The starting design was a 68-residue helical minibinder, modelled against an actinomycete protein annotated as containing a mycothiol-dependent maleylpyruvate isomerase metal-binding domain.

Target sequence: MDITAWANAIEESGHRLAEAAETAGPLTEVPACPGWQVRDLLLHTGGVHRWAREFVSGRTVPLELPEAHDIADDIPTDSELPEWLRVGCTALVASVRSAPHDLRCWTFLRASSPLAHWARRQAHETTVHRVDAEAAAGKVGPVEPALAADGIDELLDCFAVRSQRMRLESPHTLHVSATDTGSDWTVLISNGRPVVRRGGPDGAADTTLRGTAHELYLALWNRAPLWPLHVAGDATVVEAWPRLLHVRWN

Starting design: SMASEIFNEVIGDSGMDEKELRDYLREAVKEKQREEGGEVDEEFLEQLEEDIDRTFEMHEKAFKFYGF

Predicted structure:
């Protein structure tokens, strides 16, 4: 995906998030975020968008997220939160679309450029939380296949390699295969840091997990169970997935 | 910094622990400095150690936000 496609994803997912949040109501619990209500999800996501926009505007020094929340002049009321999210999301999207391609700013994940880092990170931040809001509203809509495949790639290449819990005593090769996009990944899980490669394994994998990109995206991000997916080989890693890798926002 | 850029390029590809990764960054940054015609003197080495420490600190803070 390119900058334009990520910006479009932030915009679309932000719109769907706010709409689902309005449908669910501010006090509804968010199934995937224990202890959060929809109002917490809105406040968090709108704060993250404003935090990200600092870097897209050229900030080179890190800013902790509690500071990003404090940037807002006034804390929105429950009834103001959906529009407060829309305003911040629209501003972020405009900044991403207008940013110079040689933008210099602080980053923390592997990416082709600083602007790509923020555009990609915010596309998946917004999309995962759009799913969270839609689950709270009672119906999760589809994630577009190319966006879902990109989100699987970010999860594995940028987050799985940082998991201190993705450890097994014996080496284990996991093959993840998106049947609709043709994208696949190989994850080596051992007693050390996981190794992630794009593409299939050189030989037979110990486990092959197959599904559509949308199905894999939800399952690997812990927004749906993994057991309905097609699993070939040793299912232990699939059963353990929530323990091995679980991105949690604080 | 040169250290933080190299760190972000390699963090996903290695089985290195923190000590091994710090050692790798020292050598990679020194090599890049020499390739660009720069001196690797005591002042450069002191700044390099500070840049490496900041890189690890900043990276840890970002991942703490995601529950890591």
């Amino acid at each position: 995906m390119d900058i334009t496609a990520w910006a479009n994803a932030i915009e679309e997912s932000g719109h769907r998030l706010a709409e689902a949040a309005e449908t669910a109501g501010p006090l509804t619990e968010v199934p995937a975020c224990p202890g959060w209500q929809v109002r917490d999800l809105l406040l968090h996501t709108g704060g993250v968008h404003r935090w990200a926009r600092e870097f897209v505007s050229g900030r080179t020094v890190p800013l902790e997220l509690p500071e990003a929340h404090d940037i807002a002049d006034d804390i929105p009321t429950d009834s103001e939160l959906p529009e407060w999210l829309r305003v911040g999301c629209t501003a972020l999207v405009a900044s991403v679309r207008s940013a110079p391609h040689d933008l210099r700013c602080w980053t923390f994940l592997r990416a082709s450029s600083p602007l790509a880092h923020w555009a990609r990170r915010q596309a998946h931040e917004t999309t995962v939380h759009r799913v969270d809001a839609e689950a709270a509203a009672g119906k999760v809509g589809p994630v577009e296949p190319a966006l879902a495949a990109d989100g699987i790639d970010e999860l594995l290449d940028c987050f799985a390699v940082r998991s201190q819990r993705m450890r097994l005593e014996s080496p284990h090769t996991l093959h993840v295969s998106a049947t609709d996009t043709g994208s696949d990944w190989t994850v080596l899980i051992s007693n050390g840091r996981p190794v992630v490669r794009r593409g299939g394994p050189d030989g037979a994998a110990d486990t092959t997990l197959r599904g559509t990109a949308h199905e894999l995206y939800l399952a690997l991000w812990n927004r749906a169970p993994l057991w309905p997916l097609h699993v070939a080989g040793d299912a232990t890693v699939v059963e353990a997935w929530p323990r091995l890798l679980h991105v949690r926002w604080n | 910094s040169m250290a933080s850029e190299i760190f972000n390029e390699v963090i996903g590809d290695s089985g290195m622990d923190e000590k091994e990764l710090r050692d790798y960054l020292r050598e990679a940054v020194k090599e890049k400095q020499r390739e660009e015609g720069g001196e690797v003197d005591e002042e450069f080495l002191e700044q390099l150690e500070e840049d490496i420490d900041r890189t690890f600190e900043m990276h840890e803070k970002a991942f703490k936000f995601y529950g890591f």

The binder rested mainly on its third helix and short C-terminal tail. Its Phe63, Phe65, Tyr66 and Phe68 lay across a target surface that included Phe108, Phe159, Arg162 and Trp249, while its backbone hydrogen-bonded to target Arg248 and Asn250. Nearer the N-terminus, binder Ile11 touched target Arg162, and binder Asp13 formed a salt bridge with target Arg110. All structures and effects on binding described here came from prediction rather than laboratory measurement. Each step mutated the current lead, initially the starting design, and was judged against it.

The first step, F63G, had a negative binding outlook. Binder Phe63, in the third helix, had packed against target Leu109, Phe159 and Arg162, whereas the glycine variant could not be placed with confidence. Losing a large nonpolar side chain, and perhaps some helical stability, was the likely cause.

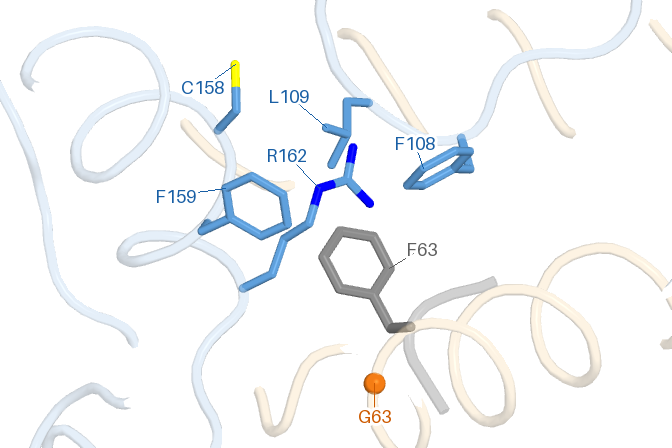
F63G near target Leu109, Phe159 and Arg162, with the old side chain in gray, the new in orange and target residues in blue. Dashes in these pictures mark polar contacts in a single prediction; the text follows the consensus of the predictions, so the two can differ.

According to the model, F63Y probably lowered affinity. Again no reliable binding arrangement emerged. Tyrosine adds only a hydroxyl, so the site may have lacked room or a partner for a polar tip.

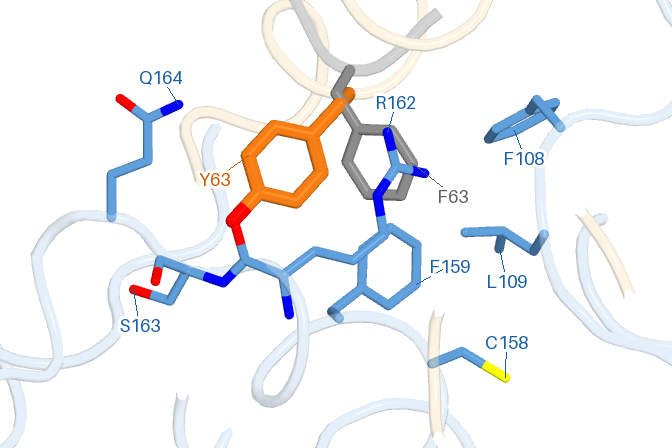
F63Y beside target Leu109, Phe159 and Arg162.

For S4N, predicted binding was far stronger, and the variant became the current lead. Ser4, in the binder's first helix, had made no lasting contact, but the longer asparagine reached the backbone of target Thr107 with a hydrogen bond. Binder Asn8, Ile11 and Phe63 also gained packing on target Leu109, Arg193 and Phe108, respectively, suggesting that the new bond helped seat the helix.

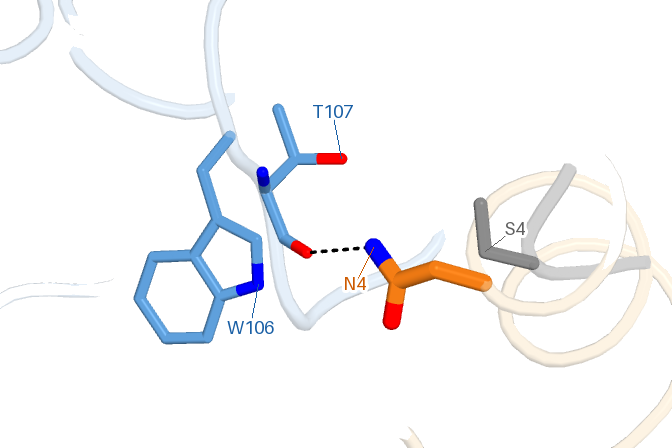
S4N beside target Trp106 and Thr107.

With G67A, the binder was predicted to hold the target much more loosely. This tail residue kept its backbone bond to target Arg248, but binder Lys64 and Tyr66 lost theirs to target Asn250 and Arg248. Glycine may have allowed a backbone conformation that alanine's methyl group disfavored.

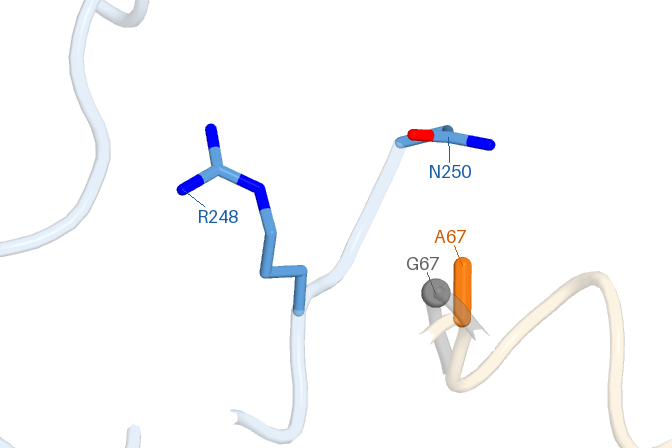
G67A near target Arg248 and Asn250.

As a variant of the current lead, K64M was expected to be a far weaker binder. Lys64, late in the third helix, had made a backbone hydrogen bond with target Asn250, which methionine only grazed. Binder Phe65 lost target Trp249, and binder Tyr66 lost target Arg121 and Phe159. The damage appeared indirect, through a shift of these neighbors.

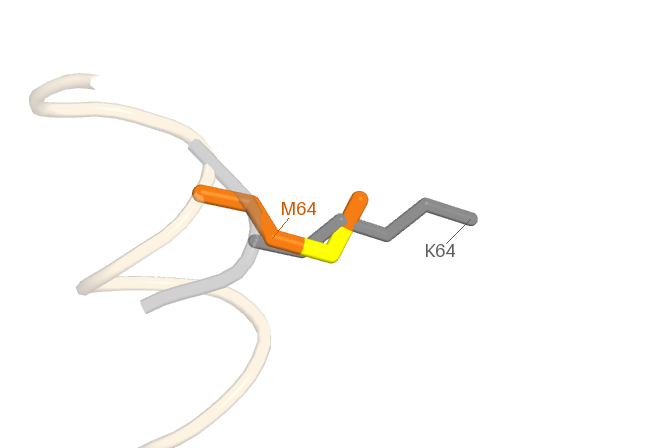
K64M, with no target residue close enough to be drawn.

The binding outlook for G15Y was unfavorable. Gly15, in the loop after the binder's first helix, had brushed target Arg193, and tyrosine found no stable partner. Distant hydrogen bonds from binder Lys64 and Tyr66 to target Asn250 and Arg121 disappeared, for reasons the local contacts did not reveal.

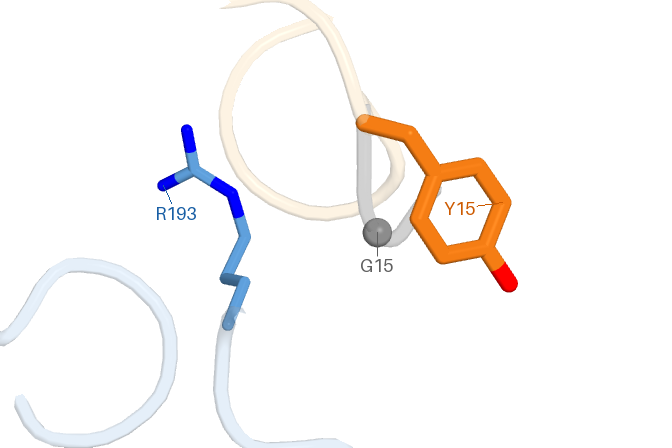
G15Y near target Arg193.

The model indicated that N4D probably reduced affinity sharply. The bond to the backbone of target Thr107 vanished, as did the packing of binder Asn8 and Phe63 on target Phe108. Aspartate resembles asparagine in shape but cannot normally donate a hydrogen bond, so the amide had plausibly been serving a backbone carbonyl.

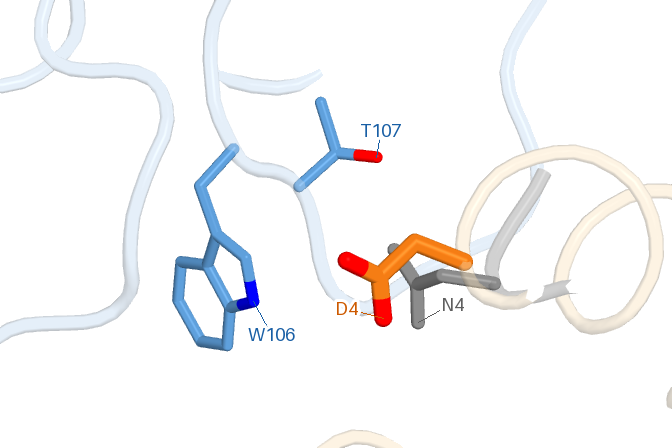
N4D beside target Trp106 and Thr107.

When F63V was assessed, its computed binding was far weaker than that of the current lead. Valine touched target Gln164 in place of Phe108, Leu109, Phe159 and Arg162, and binder Phe65 left target His44 and Val48. A short, branched side chain apparently could not fill the space the ring had occupied.

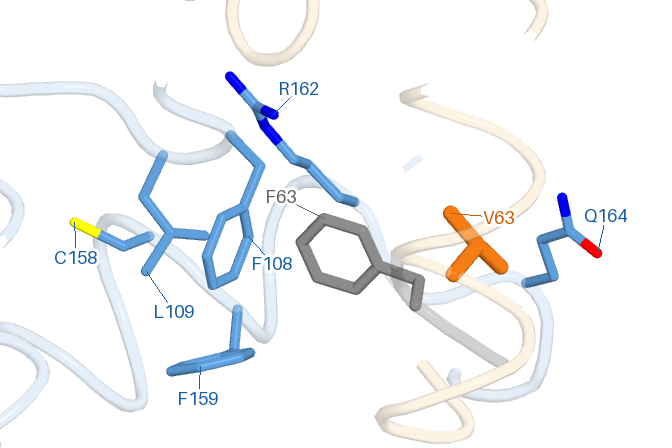
F63V among target Phe108, Leu109, Phe159, Arg162 and Gln164.

A62M was predicted to bind more tightly and was carried forward. Ala62, in the third helix, had reached only target Phe108, whereas methionine also packed against target Trp51, Leu65 and Trp106. Its long, flexible side chain seemed to fill a hydrophobic hollow, outweighing some packing lost by binder Phe63, Phe65 and Tyr66.

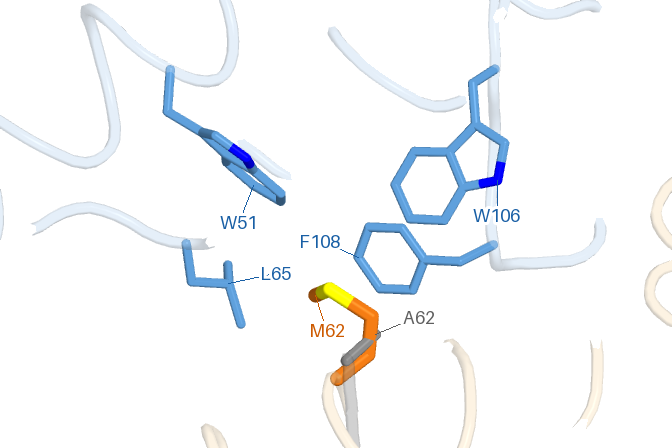
A62M among target Trp51, Leu65, Trp106 and Phe108.

The combination I11V/G15D/R54L was a stronger binder in the model and became the current lead. Binder Val11 stayed on target Arg162 and exchanged packing on target Arg193 for a backbone hydrogen bond, which binder Ser14 also gained. Asp15, like the glycine before it, scarcely met that arginine. In the third helix, Leu54 packed on target Pro62, where Arg54 had made no steady contact. The credit could not be divided among these mutations.

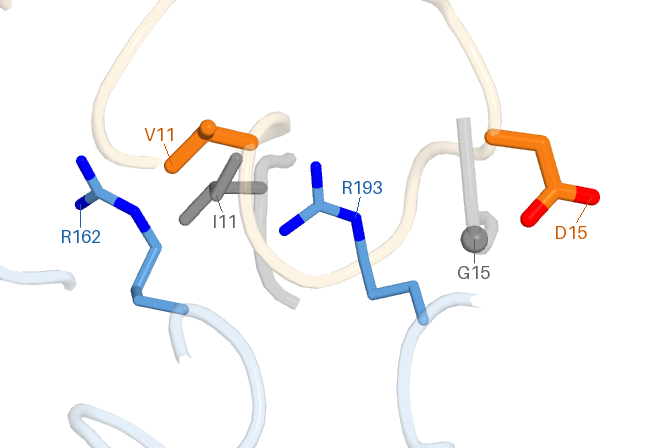
I11V and G15D near target Arg162 and Arg193.

For F63W/K64G/Y66F, the outlook for binding was negative. Binder Trp63 kept the phenylalanine's partners, and Gly64 gave up what was by then only a marginal contact with target Asn250. Phe66 retained its packing but, lacking a hydroxyl, lost the hydrogen bond to target Arg121. Binder Gly67 also lost its bond to target Arg248. Either the missing hydroxyl or a glycine-loosened helix might have contributed, but no mutation was isolated.

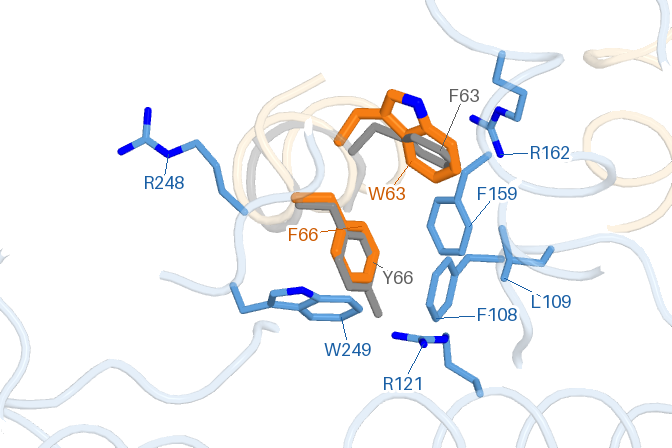
Y66F and F63W near target Phe108, Arg121, Phe159 and Arg162.

By the model's estimate, N8K/M58L/F65H lowered affinity greatly. In the first helix, Lys8 kept a hydrogen bond to target Thr107 but lost the one Asn8 had made to its backbone. In the third, Leu58 remained on target Pro62 and added Trp106, while the more polar His65 lost the packing of Phe65 on target His44. Binder Leu54 and Gly67 also lost contacts, and the cost could not be assigned to one mutation.

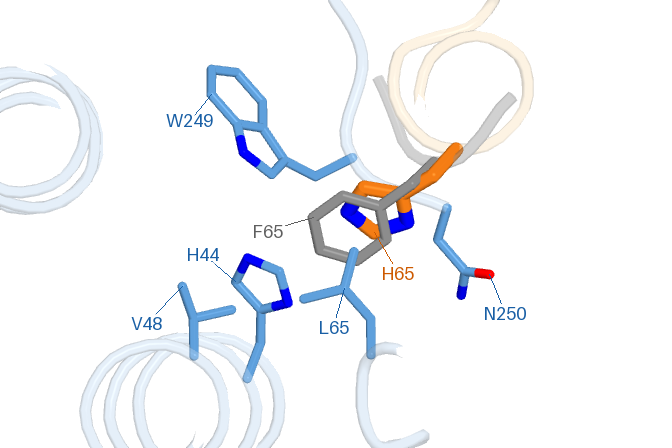
F65H near target His44, Leu65 and Trp249.

Predicted binding of the Y66Q variant fell below that of the current lead. Glutamine preserved the hydrogen bond to target Arg121 and contact with Phe159, but lost target Phe108, Val247 and Trp249 and the backbone bond to Arg248. The polar bond alone thus seemed insufficient without the ring.

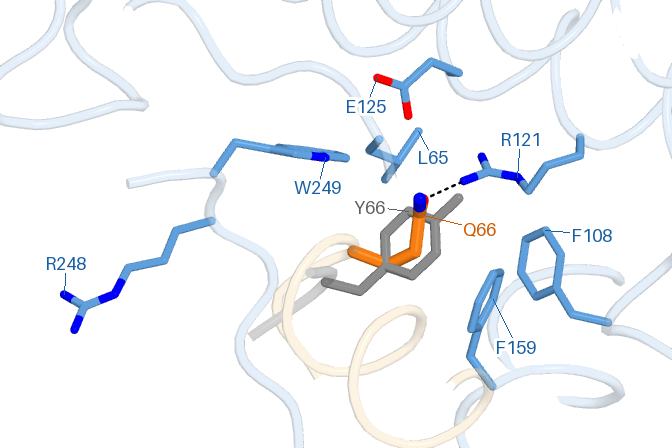
Y66Q among target Phe108, Arg121, Phe159, Arg248 and Trp249.

With L54M/M58F/F68Y, a looser hold was predicted. Binder positions 54 and 58 both stayed on target Pro62, and Phe58 added target Glu64. The terminal Tyr68 lost target Leu245 and Val247, while binder Phe63 left target Leu109 and Phe159. A hydroxyl may have suited that nonpolar corner poorly, although F68Y was not tested alone.

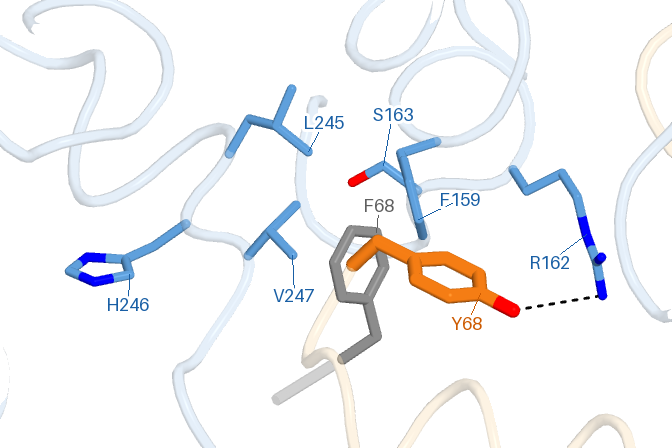
F68Y near target Phe159, Arg162, Leu245 and Val247.

F7W was expected to make a weaker binder. Phe7, in the first helix, had only skimmed target Arg162. Tryptophan packed against it, but binder Phe68 lost contact with target Ser163, so the larger ring may have disturbed the tail's seating.

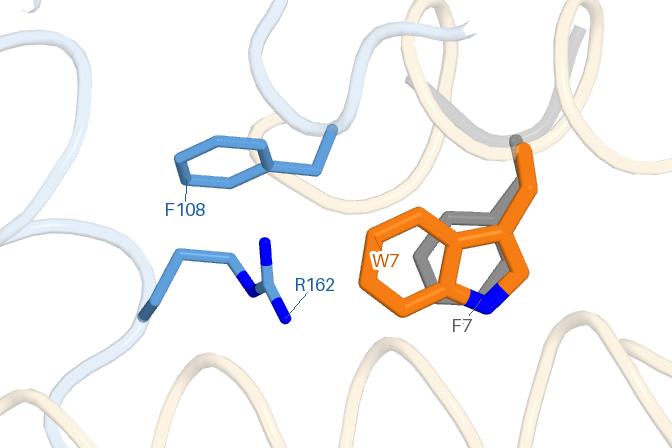
F7W near target Phe108 and Arg162.

The binding outlook for D13L was roughly neutral, and it was not retained. In the binder's loop, the salt bridge from Asp13 to target Arg110 gave way to leucine packing on the same residue, which binder Glu9 now also touched. Nonpolar contact with the arginine apparently compensated for the lost charge pair.

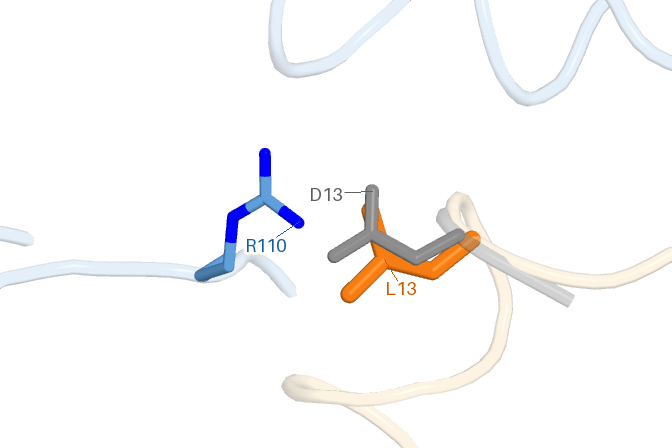
D13L beside target Arg110.

In the model, N8E/V11D/M62I probably caused a large drop in affinity. Binder Glu8 lost target Leu109, and its bond to the target backbone moved from Thr107 to Phe108. Asp11 formed salt bridges with target Arg162 and Arg193, and Ile62 kept the methionine's partners. However, binder Tyr66, Gly67 and Phe68 lost contacts with target Val247, Arg248 and Arg162, respectively. The new charge pairs may not have offset this loosening, whose source remained unresolved.

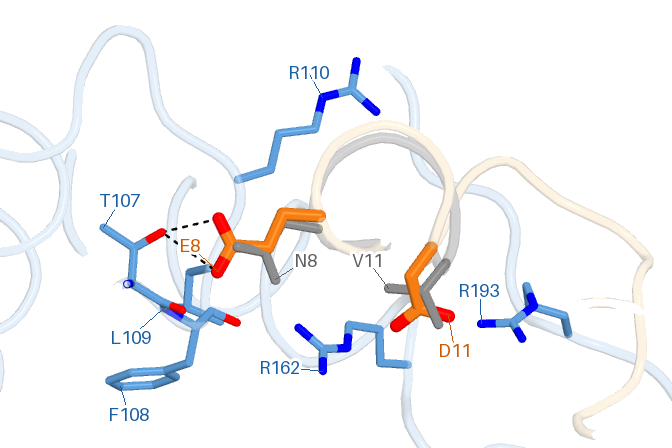
N8E and V11D near target Thr107, Phe108, Arg162 and Arg193.

For S14E, computed binding was weaker than that of the current lead. This loop residue kept its backbone hydrogen bond with target Arg193, but binder Val11 lost its own, and binder Tyr66 and Phe68 lost packing on target Val247 and Arg162. The glutamate gained no salt bridge, and its own contacts did not explain the decline.

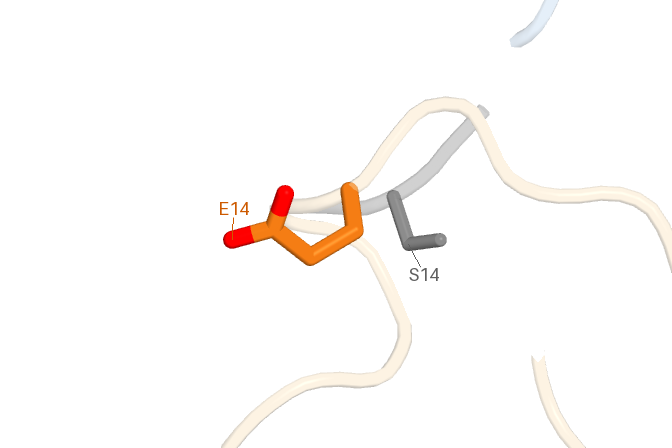
S14E, with no target residue near enough to be drawn.

The best design overall therefore carried S4N/I11V/G15D/R54L/A62M. It was predicted to bind far better than the starting design, with a confidently modelled interface.

Final design: SMANEIFNEVVGDSDMDEKELRDYLREAVKEKQREEGGEVDEEFLEQLEEDIDLTFEMHEKMFKFYGF

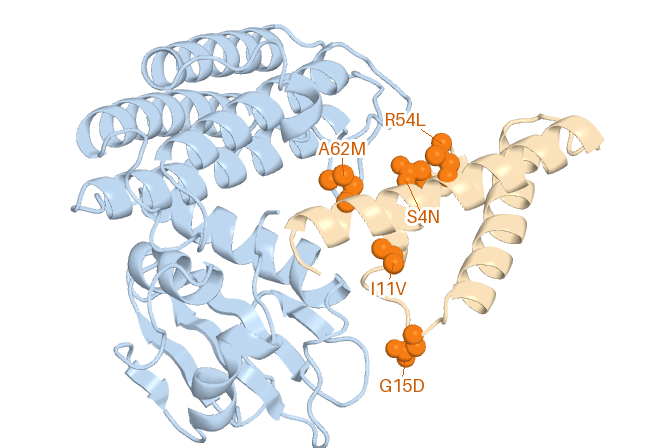
The final complex, with the target in pale blue, the binder in pale orange and side chains that differ from the start as orange spheres.

For this target, the predictions favored a hydrophobic core on the binder's third helix and tail. Position 62 was best served by a long nonpolar side chain reaching target Trp51, Leu65, Trp106 and Phe108. Position 63 preferred phenylalanine against target Leu109, Phe159 and Arg162, and position 66 a tyrosine that both packed and hydrogen-bonded to target Arg121. Phenylalanines at 65 and 68 and leucine at 54 completed the core, though they were varied only in combinations. Binder Lys64 and Gly67 appeared to support the fit against the target's C-terminal residues. In the first helix, a neutral amide at position 4 was favored for the backbone of target Thr107, with binder Asn8 bonding alongside it, while position 13 accepted either aspartate or leucine.

The predictions disfavored smaller or hydroxylated replacements at binder position 63, loss of the ring at 66, methionine at 64, alanine at 67, an acid at 4 or 14, and added aromatic bulk at 7 or 15. New contacts with the target's arginines did not ensure better predicted binding when the C-terminal aromatic residues lost packing at the same time.